Interviewer: The target is an HTH marR-type domain-containing protein: MATEEFPDSFADVLGGVQRLIRRRLRAGMPEPRLRGAQVELLRLVMAHPGIRVSAAARELYLAGNSVSTLVNQLVKAGFLYRETDPEDRRSARLTVTPAAEARMRAWQARRGALVREQVARLSESDRAALAAAVPALRKLAENLHEEVKGI

The starting minibinder is: HFTPRELRDLFAILLDNVREMVEDVAINRGEPVSRSEIKEIGVKAAKDMFPGDEKLIELFAQLVEAVLDGDYARQKELIKELDEYADEQNQQ

Designer: All structures and binding outcomes here are computed, not measured.

Interviewer: The binder's D24, on helix 1, forms salt bridges with target R26, R33 and R35. What does D24N do to predicted binding?

Designer: It weakens predicted binding, so the starting design remains the current lead. The candidate has no reliable pose. Asparagine keeps roughly the shape of aspartate without its charge, which suggests that these arginines need a negative partner.

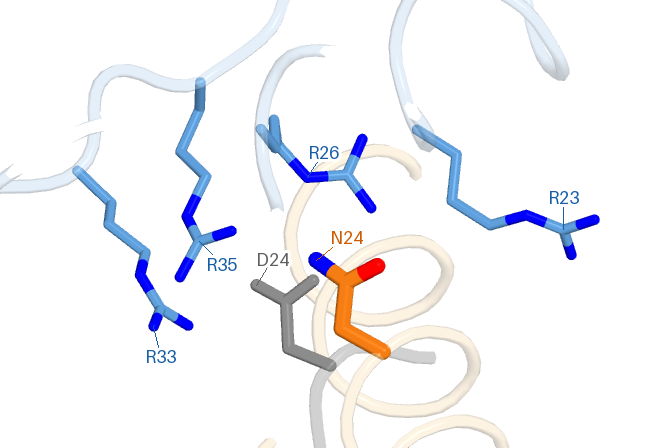
D24N is overlaid on the earlier pose, with the old side chain gray, the new one orange, and target R23, R26, R33 and R35 blue. Dashes in these pictures mark polar contacts in a single prediction; the description keeps to bonds found in a majority of the models.

Interviewer: F2, in the binder's opening loop, rests against target N65. Should I expect F2D to boost binding?

Designer: No, expect a decline, so F2 stays. Where this candidate sits is uncertain, but a small, charged aspartate is probably a poor substitute for the broad ring lying against N65.

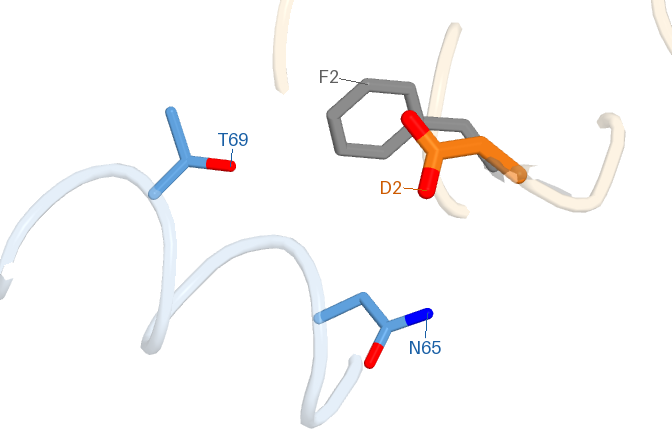
F2D is shown near target N65 and T69.

Interviewer: The binder's I13, on helix 1, nestles among target A37, L62 and L70. Is the binder with I13L predicted to be weaker or stronger?

Designer: Weaker, and we keep I13. There is no trustworthy pose to inspect. Leucine is similarly hydrophobic but branches farther from the backbone, so this nonpolar patch may be selective about shape.

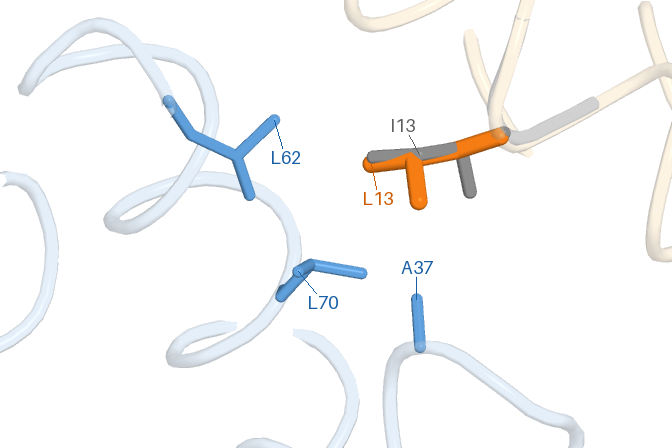
I13L is overlaid on the earlier pose beside target A37, L62 and L70.

Interviewer: One helical turn away, binder L10 lies against target S66 and T69. Would you expect L10K to loosen the hold?

Designer: Yes, the predicted hold loosens, and L10 stays. The candidate cannot be placed with confidence. Lysine would bring a charge into a close contact, where shedding water probably costs more than the target's hydroxyl groups repay.

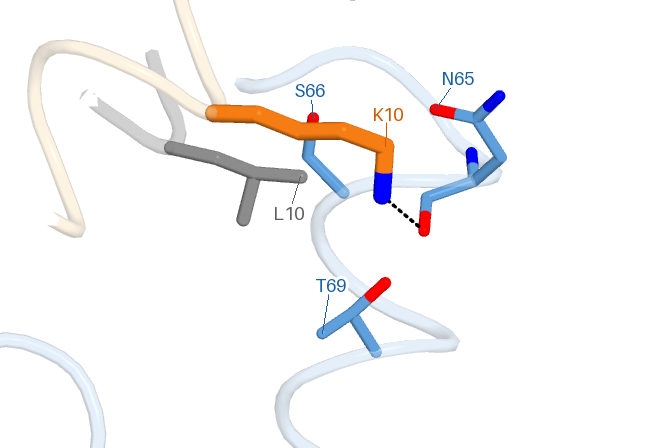
L10K is shown with target N65, S66 and T69.

Interviewer: On helix 1, binder N17 touches target R35, and binder I27 touches target R23. Does the N17Q+I27E candidate hold on more tightly in the prediction?

Designer: Seemingly not; its modelled grip stays similar, and neither mutation is kept. Q17 still leans on R35, E27 only grazes R23, and binder E20 loses its salt bridge to R35. Glutamine may simply do asparagine's job while the new acid finds no firm partner, though opposing effects could also cancel.

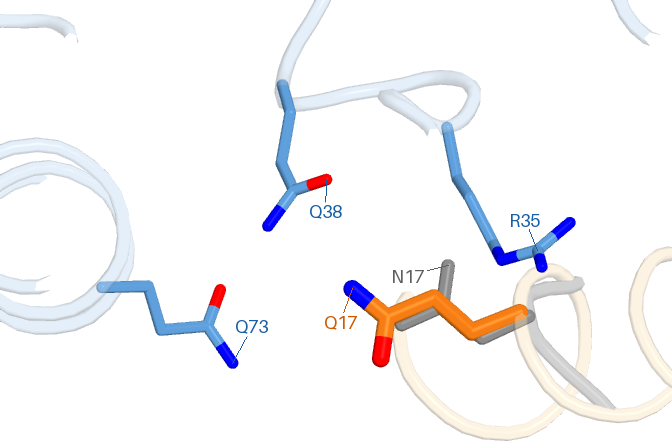
N17Q is shown with target R35, Q38 and Q73.

Interviewer: Binder E6, early in helix 1, contacts target A63 and N65, with a hydrogen bond to N65 and a backbone hydrogen bond to target S66. Does E6D undermine what the current lead already does well?

Designer: No, it is predicted to build on it, and this candidate becomes the current lead. D6 still touches and hydrogen-bonds to N65, and now bonds to the backbone of both N65 and S66. Being one carbon shorter probably puts the carboxylate where the target's backbone NH groups can reach it.

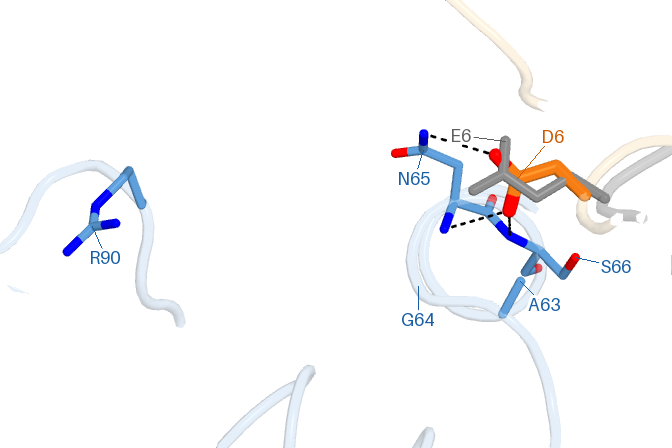
E6D is shown with target A63, G64, N65 and S66.

Interviewer: On helix 1, the binder's R19 sits near the like charge of the target's own R19, while binder E23 forms a salt bridge with target R26. What does R19T+E23Y do to modelled binding?

Designer: It weakens modelled binding, so both are dropped. T19 makes no lasting target contact. Y23 lies against target R23 without the bridge to R26, and binder I27 loses its contact with R23. Those losses may outweigh any relief from repulsion, but the mutations' effects cannot be separated.

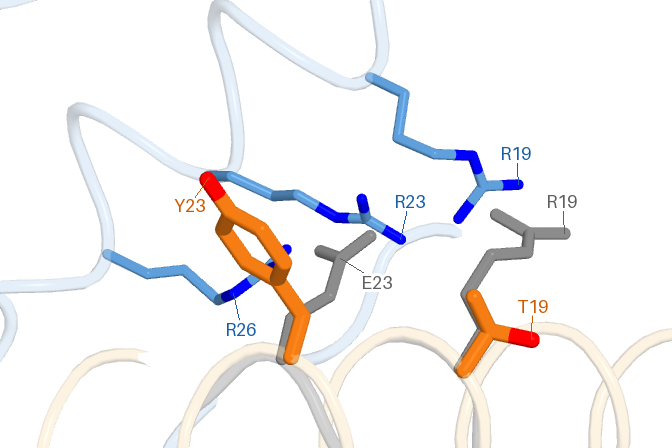
R19T+E23Y is shown with target R19, R23 and R26.

Interviewer: Binder E20, also on helix 1, lies against target R26 and R35 and forms salt bridges with both, while binder E23 pairs with R26. Should I expect E20Q+E23L to boost binding?

Designer: No, expect a steep decline; the current lead stands. No dependable pose emerges. Both mutations remove negative charge facing the target's arginines, a likely cause, although neither can be blamed individually.

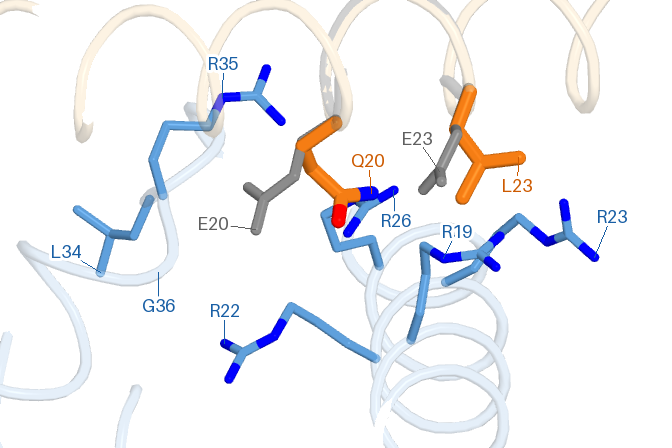
E20Q+E23L is overlaid on the earlier pose near target R22, R23, R26 and R35.

Interviewer: Binder M21, on helix 1, just brushes target R35, and binder D24 bridges to target R26, R33 and R35. Is the binder with M21Y+D24E expected to be weaker or stronger?

Designer: Much weaker in the prediction, so neither is kept. Y21 settles against R35. E24 touches R33 and keeps the salt bridges to R33 and R35, but not to R26. The longer acid may fit the arginine cluster poorly, or the bulky ring may crowd it; this candidate cannot tell us which.

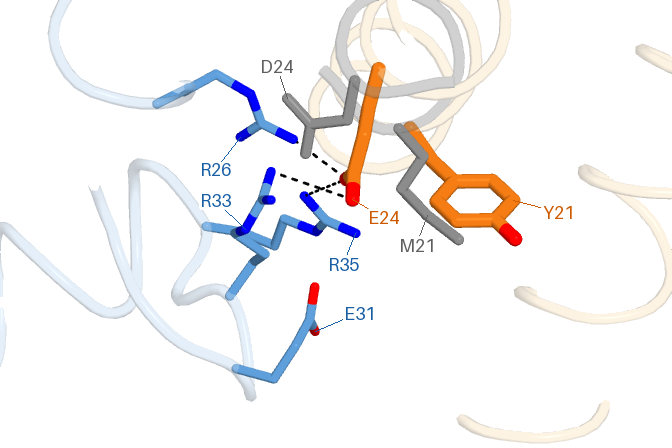
M21Y+D24E is shown with target R26, E31, R33 and R35.

Interviewer: Binder R19 still lies near target R19, and binder N28, farther along helix 1, grazes target R33. Would you expect R19D+N28A to loosen the hold?

Designer: No, the predicted hold tightens, and both join E6D in the current lead. Neither new residue contacts the target steadily. Binder D24 now also rests against R33, while binder R5 loses its contact with target A63. Swapping a positive charge for a negative one plausibly suits this basic surface, and alanine favors a helix, but neither mutation can take the credit alone.

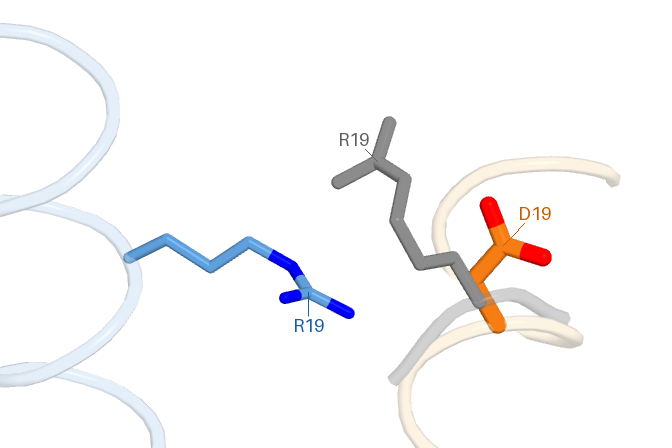
The binder's R19D is shown with target R19.

Interviewer: Binder A45, on helix 2, has no consistent contact with the target. Does the A45E candidate hold on more tightly in the model?

Designer: Seemingly not; its computed grip loosens, so A45 stays. E45 forms a salt bridge with target R35, but binder E20 and D24 lose theirs to that arginine, and E20 stops leaning on target R26. Contacts gained by binder R5 and M49, with target A63 and T69 respectively, do not compensate. The new acid appears to draw R35 away from its established partners.

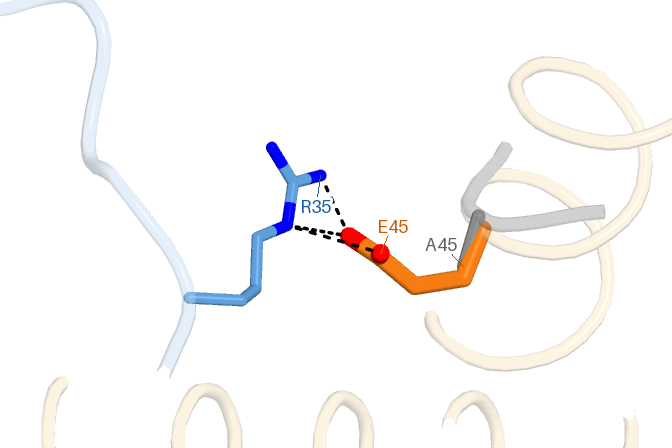
A45E is shown with target R35.

Interviewer: Back on helix 1, binder L10 sits against target S66 and T69. Does L10V undermine what the current lead does well?

Designer: Yes, it is predicted to undermine it severely, and L10 stays. The pose is too uncertain to read. Valine may be too short to fill the space, and it is less comfortable in a helix. Together with the lysine result, this suggests that both reach and nonpolar character matter here.

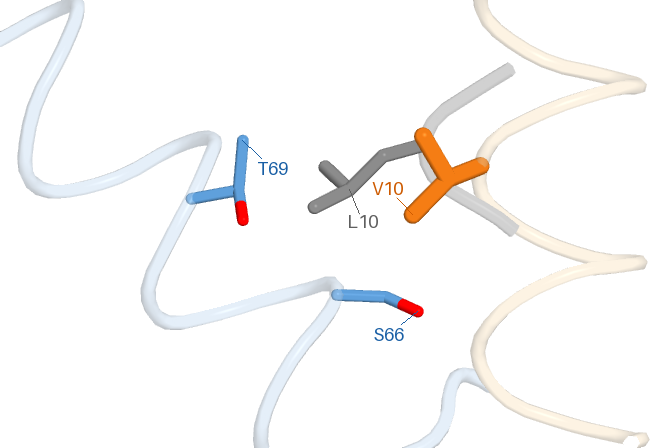
L10V is shown with target S66 and T69.

Interviewer: Binder Q62, on helix 3, makes no sustained target contact. What does Q62D do to predicted binding?

Designer: Nothing notable; predicted binding holds steady, and the current lead is unchanged. D62 does not engage the target either, so its charge is probably too remote to matter.

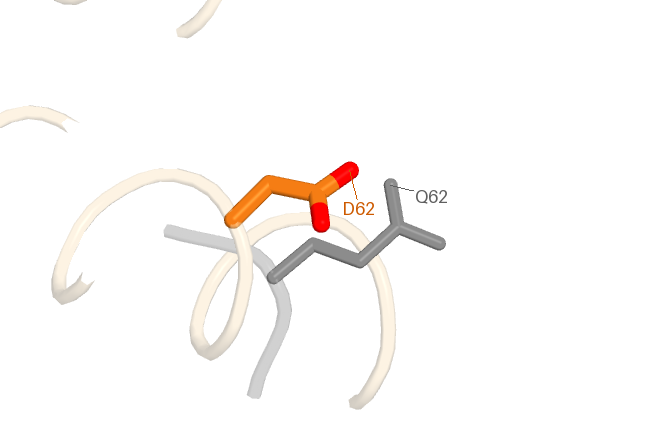
Q62D is shown, with no target residue close enough to draw.

Interviewer: Binder I27, late in helix 1, leans on target R23. Should I expect I27D to boost binding?

Designer: Yes, a boost is predicted, and I27D joins the current lead. D27 forms a salt bridge with R23, although binder D24 gives up its snug fit against target R33. Charge pairing seems to suit R23 better than a hydrophobic contact does. Glutamate here only grazed R23, so length may matter, but that was alongside N17Q in an earlier design.

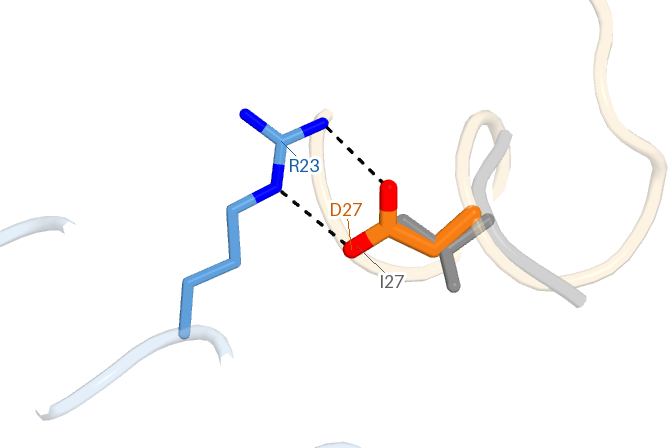
I27D is shown with target R23.

Interviewer: Binder M21 has only that glancing contact with target R35. Is the binder with M21E predicted to be weaker or stronger?

Designer: Far weaker, by the prediction, so M21 stays. E21 gains a salt bridge to R35, but binder E20 loses both its close contact and its bridge with target R26, and binder E23 comes away from target R23. As with A45E, giving R35 another acidic partner seems to disturb a better arrangement.

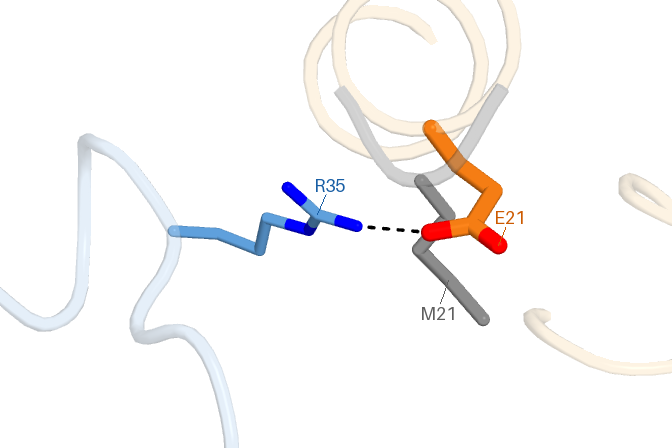
M21E is shown with target R35.

Interviewer: Binder D6 touches target N65 and hydrogen-bonds to it, as well as to the backbone of target N65 and S66. Would you expect D6H to loosen the hold?

Designer: Yes, the modelled hold loosens greatly, and we keep D6. H6 finds no stable contact, and the binder shifts. Its F2, L10 and E20 no longer rest against target N65, S66 and R26, respectively. The larger ring probably cannot reproduce the carboxylate's hydrogen bonds, which may help position the whole helix.

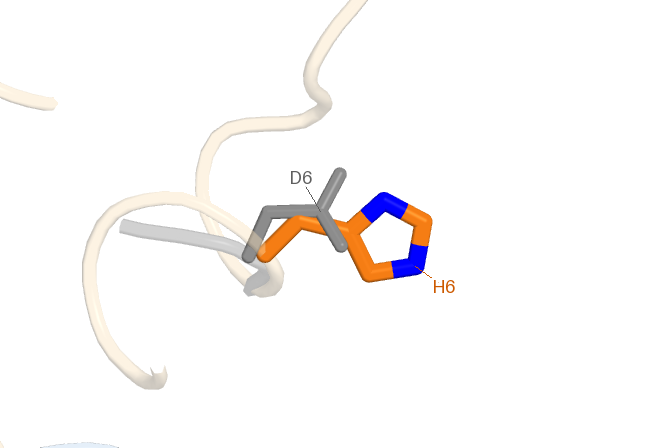
D6H is shown with the old binder overlaid on the new pose and no target residue close enough to draw.

Interviewer: Binder D48, on helix 2, hydrogen-bonds to target Q73, while the binder's A73, on helix 4, has no regular target contact. Does D48E+A73E undermine what the current lead does well?

Designer: Yes, predicted binding falls sharply, and neither is kept. E48 only skims Q73, and binder E73 does not engage the target. Binder D27 gains close contact with target R23 and a bridge to target R26, but binder E20 loses its contact and bridge with R26, and binder E23 leaves R23. Lengthening D48 may unsettle the interface, though A73E could contribute, and the contacts do not explain why the arginines change partners.

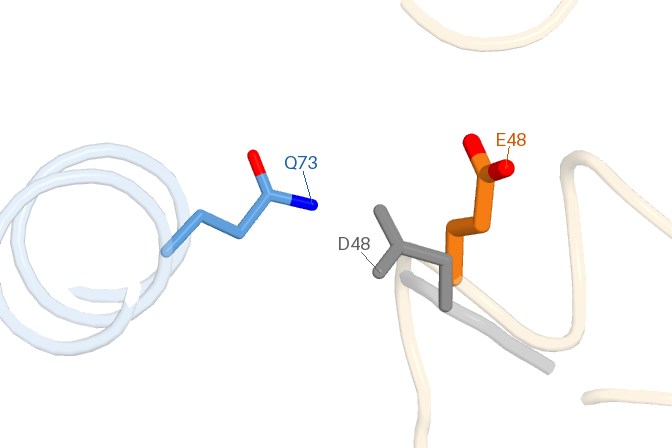
D48E is shown with target Q73.

Interviewer: Which design comes out best overall?

Designer: The one carrying E6D+R19D+I27D+N28A. It is predicted to bind far better than the start, and its interface is modelled with confidence.

Its sequence is: HFTPRDLRDLFAILLDNVDEMVEDVADARGEPVSRSEIKEIGVKAAKDMFPGDEKLIELFAQLVEAVLDGDYARQKELIKELDEYADEQNQQ

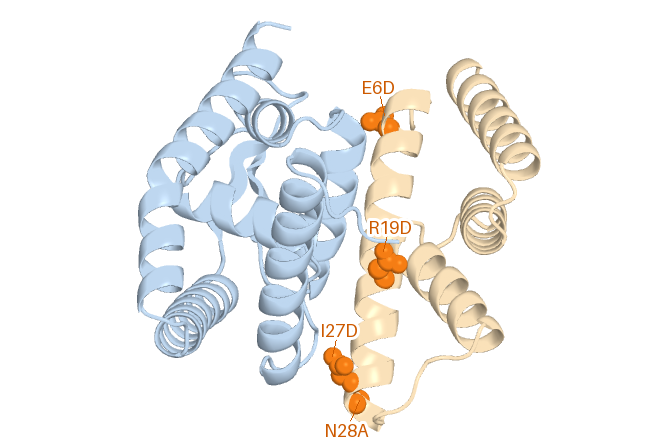
The whole final complex is shown with the target pale blue, the binder pale orange, and side chains that differ from the start as orange spheres.

Interviewer: What does this target want from a binder?

Designer: The predictions favor an interface carried mainly by helix 1. At one end, they favor short acids: binder D6 hydrogen-bonds to target N65 and S66, and binder D9 to target A63 and S66. Around these, they favor closely fitting nonpolar side chains on the binder: the ring of F2, leucine at 10 and isoleucine at 13.

Farther along, they favor binder E20, E23, D24 and D27 facing the cluster of target R22, R23, R26, R33 and R35. Binder D19 and A28 are favored as a pair, and binder D48 adds a hydrogen bond to target Q73.

They disfavor neutralizing those interface acids, putting histidine at binder position 6, or adding glutamate at 21 or 45, where it appears to compete for target R35. Even conservative swaps such as L10V and I13L lower predicted binding, and a new salt bridge is favored here only when the existing ones survive.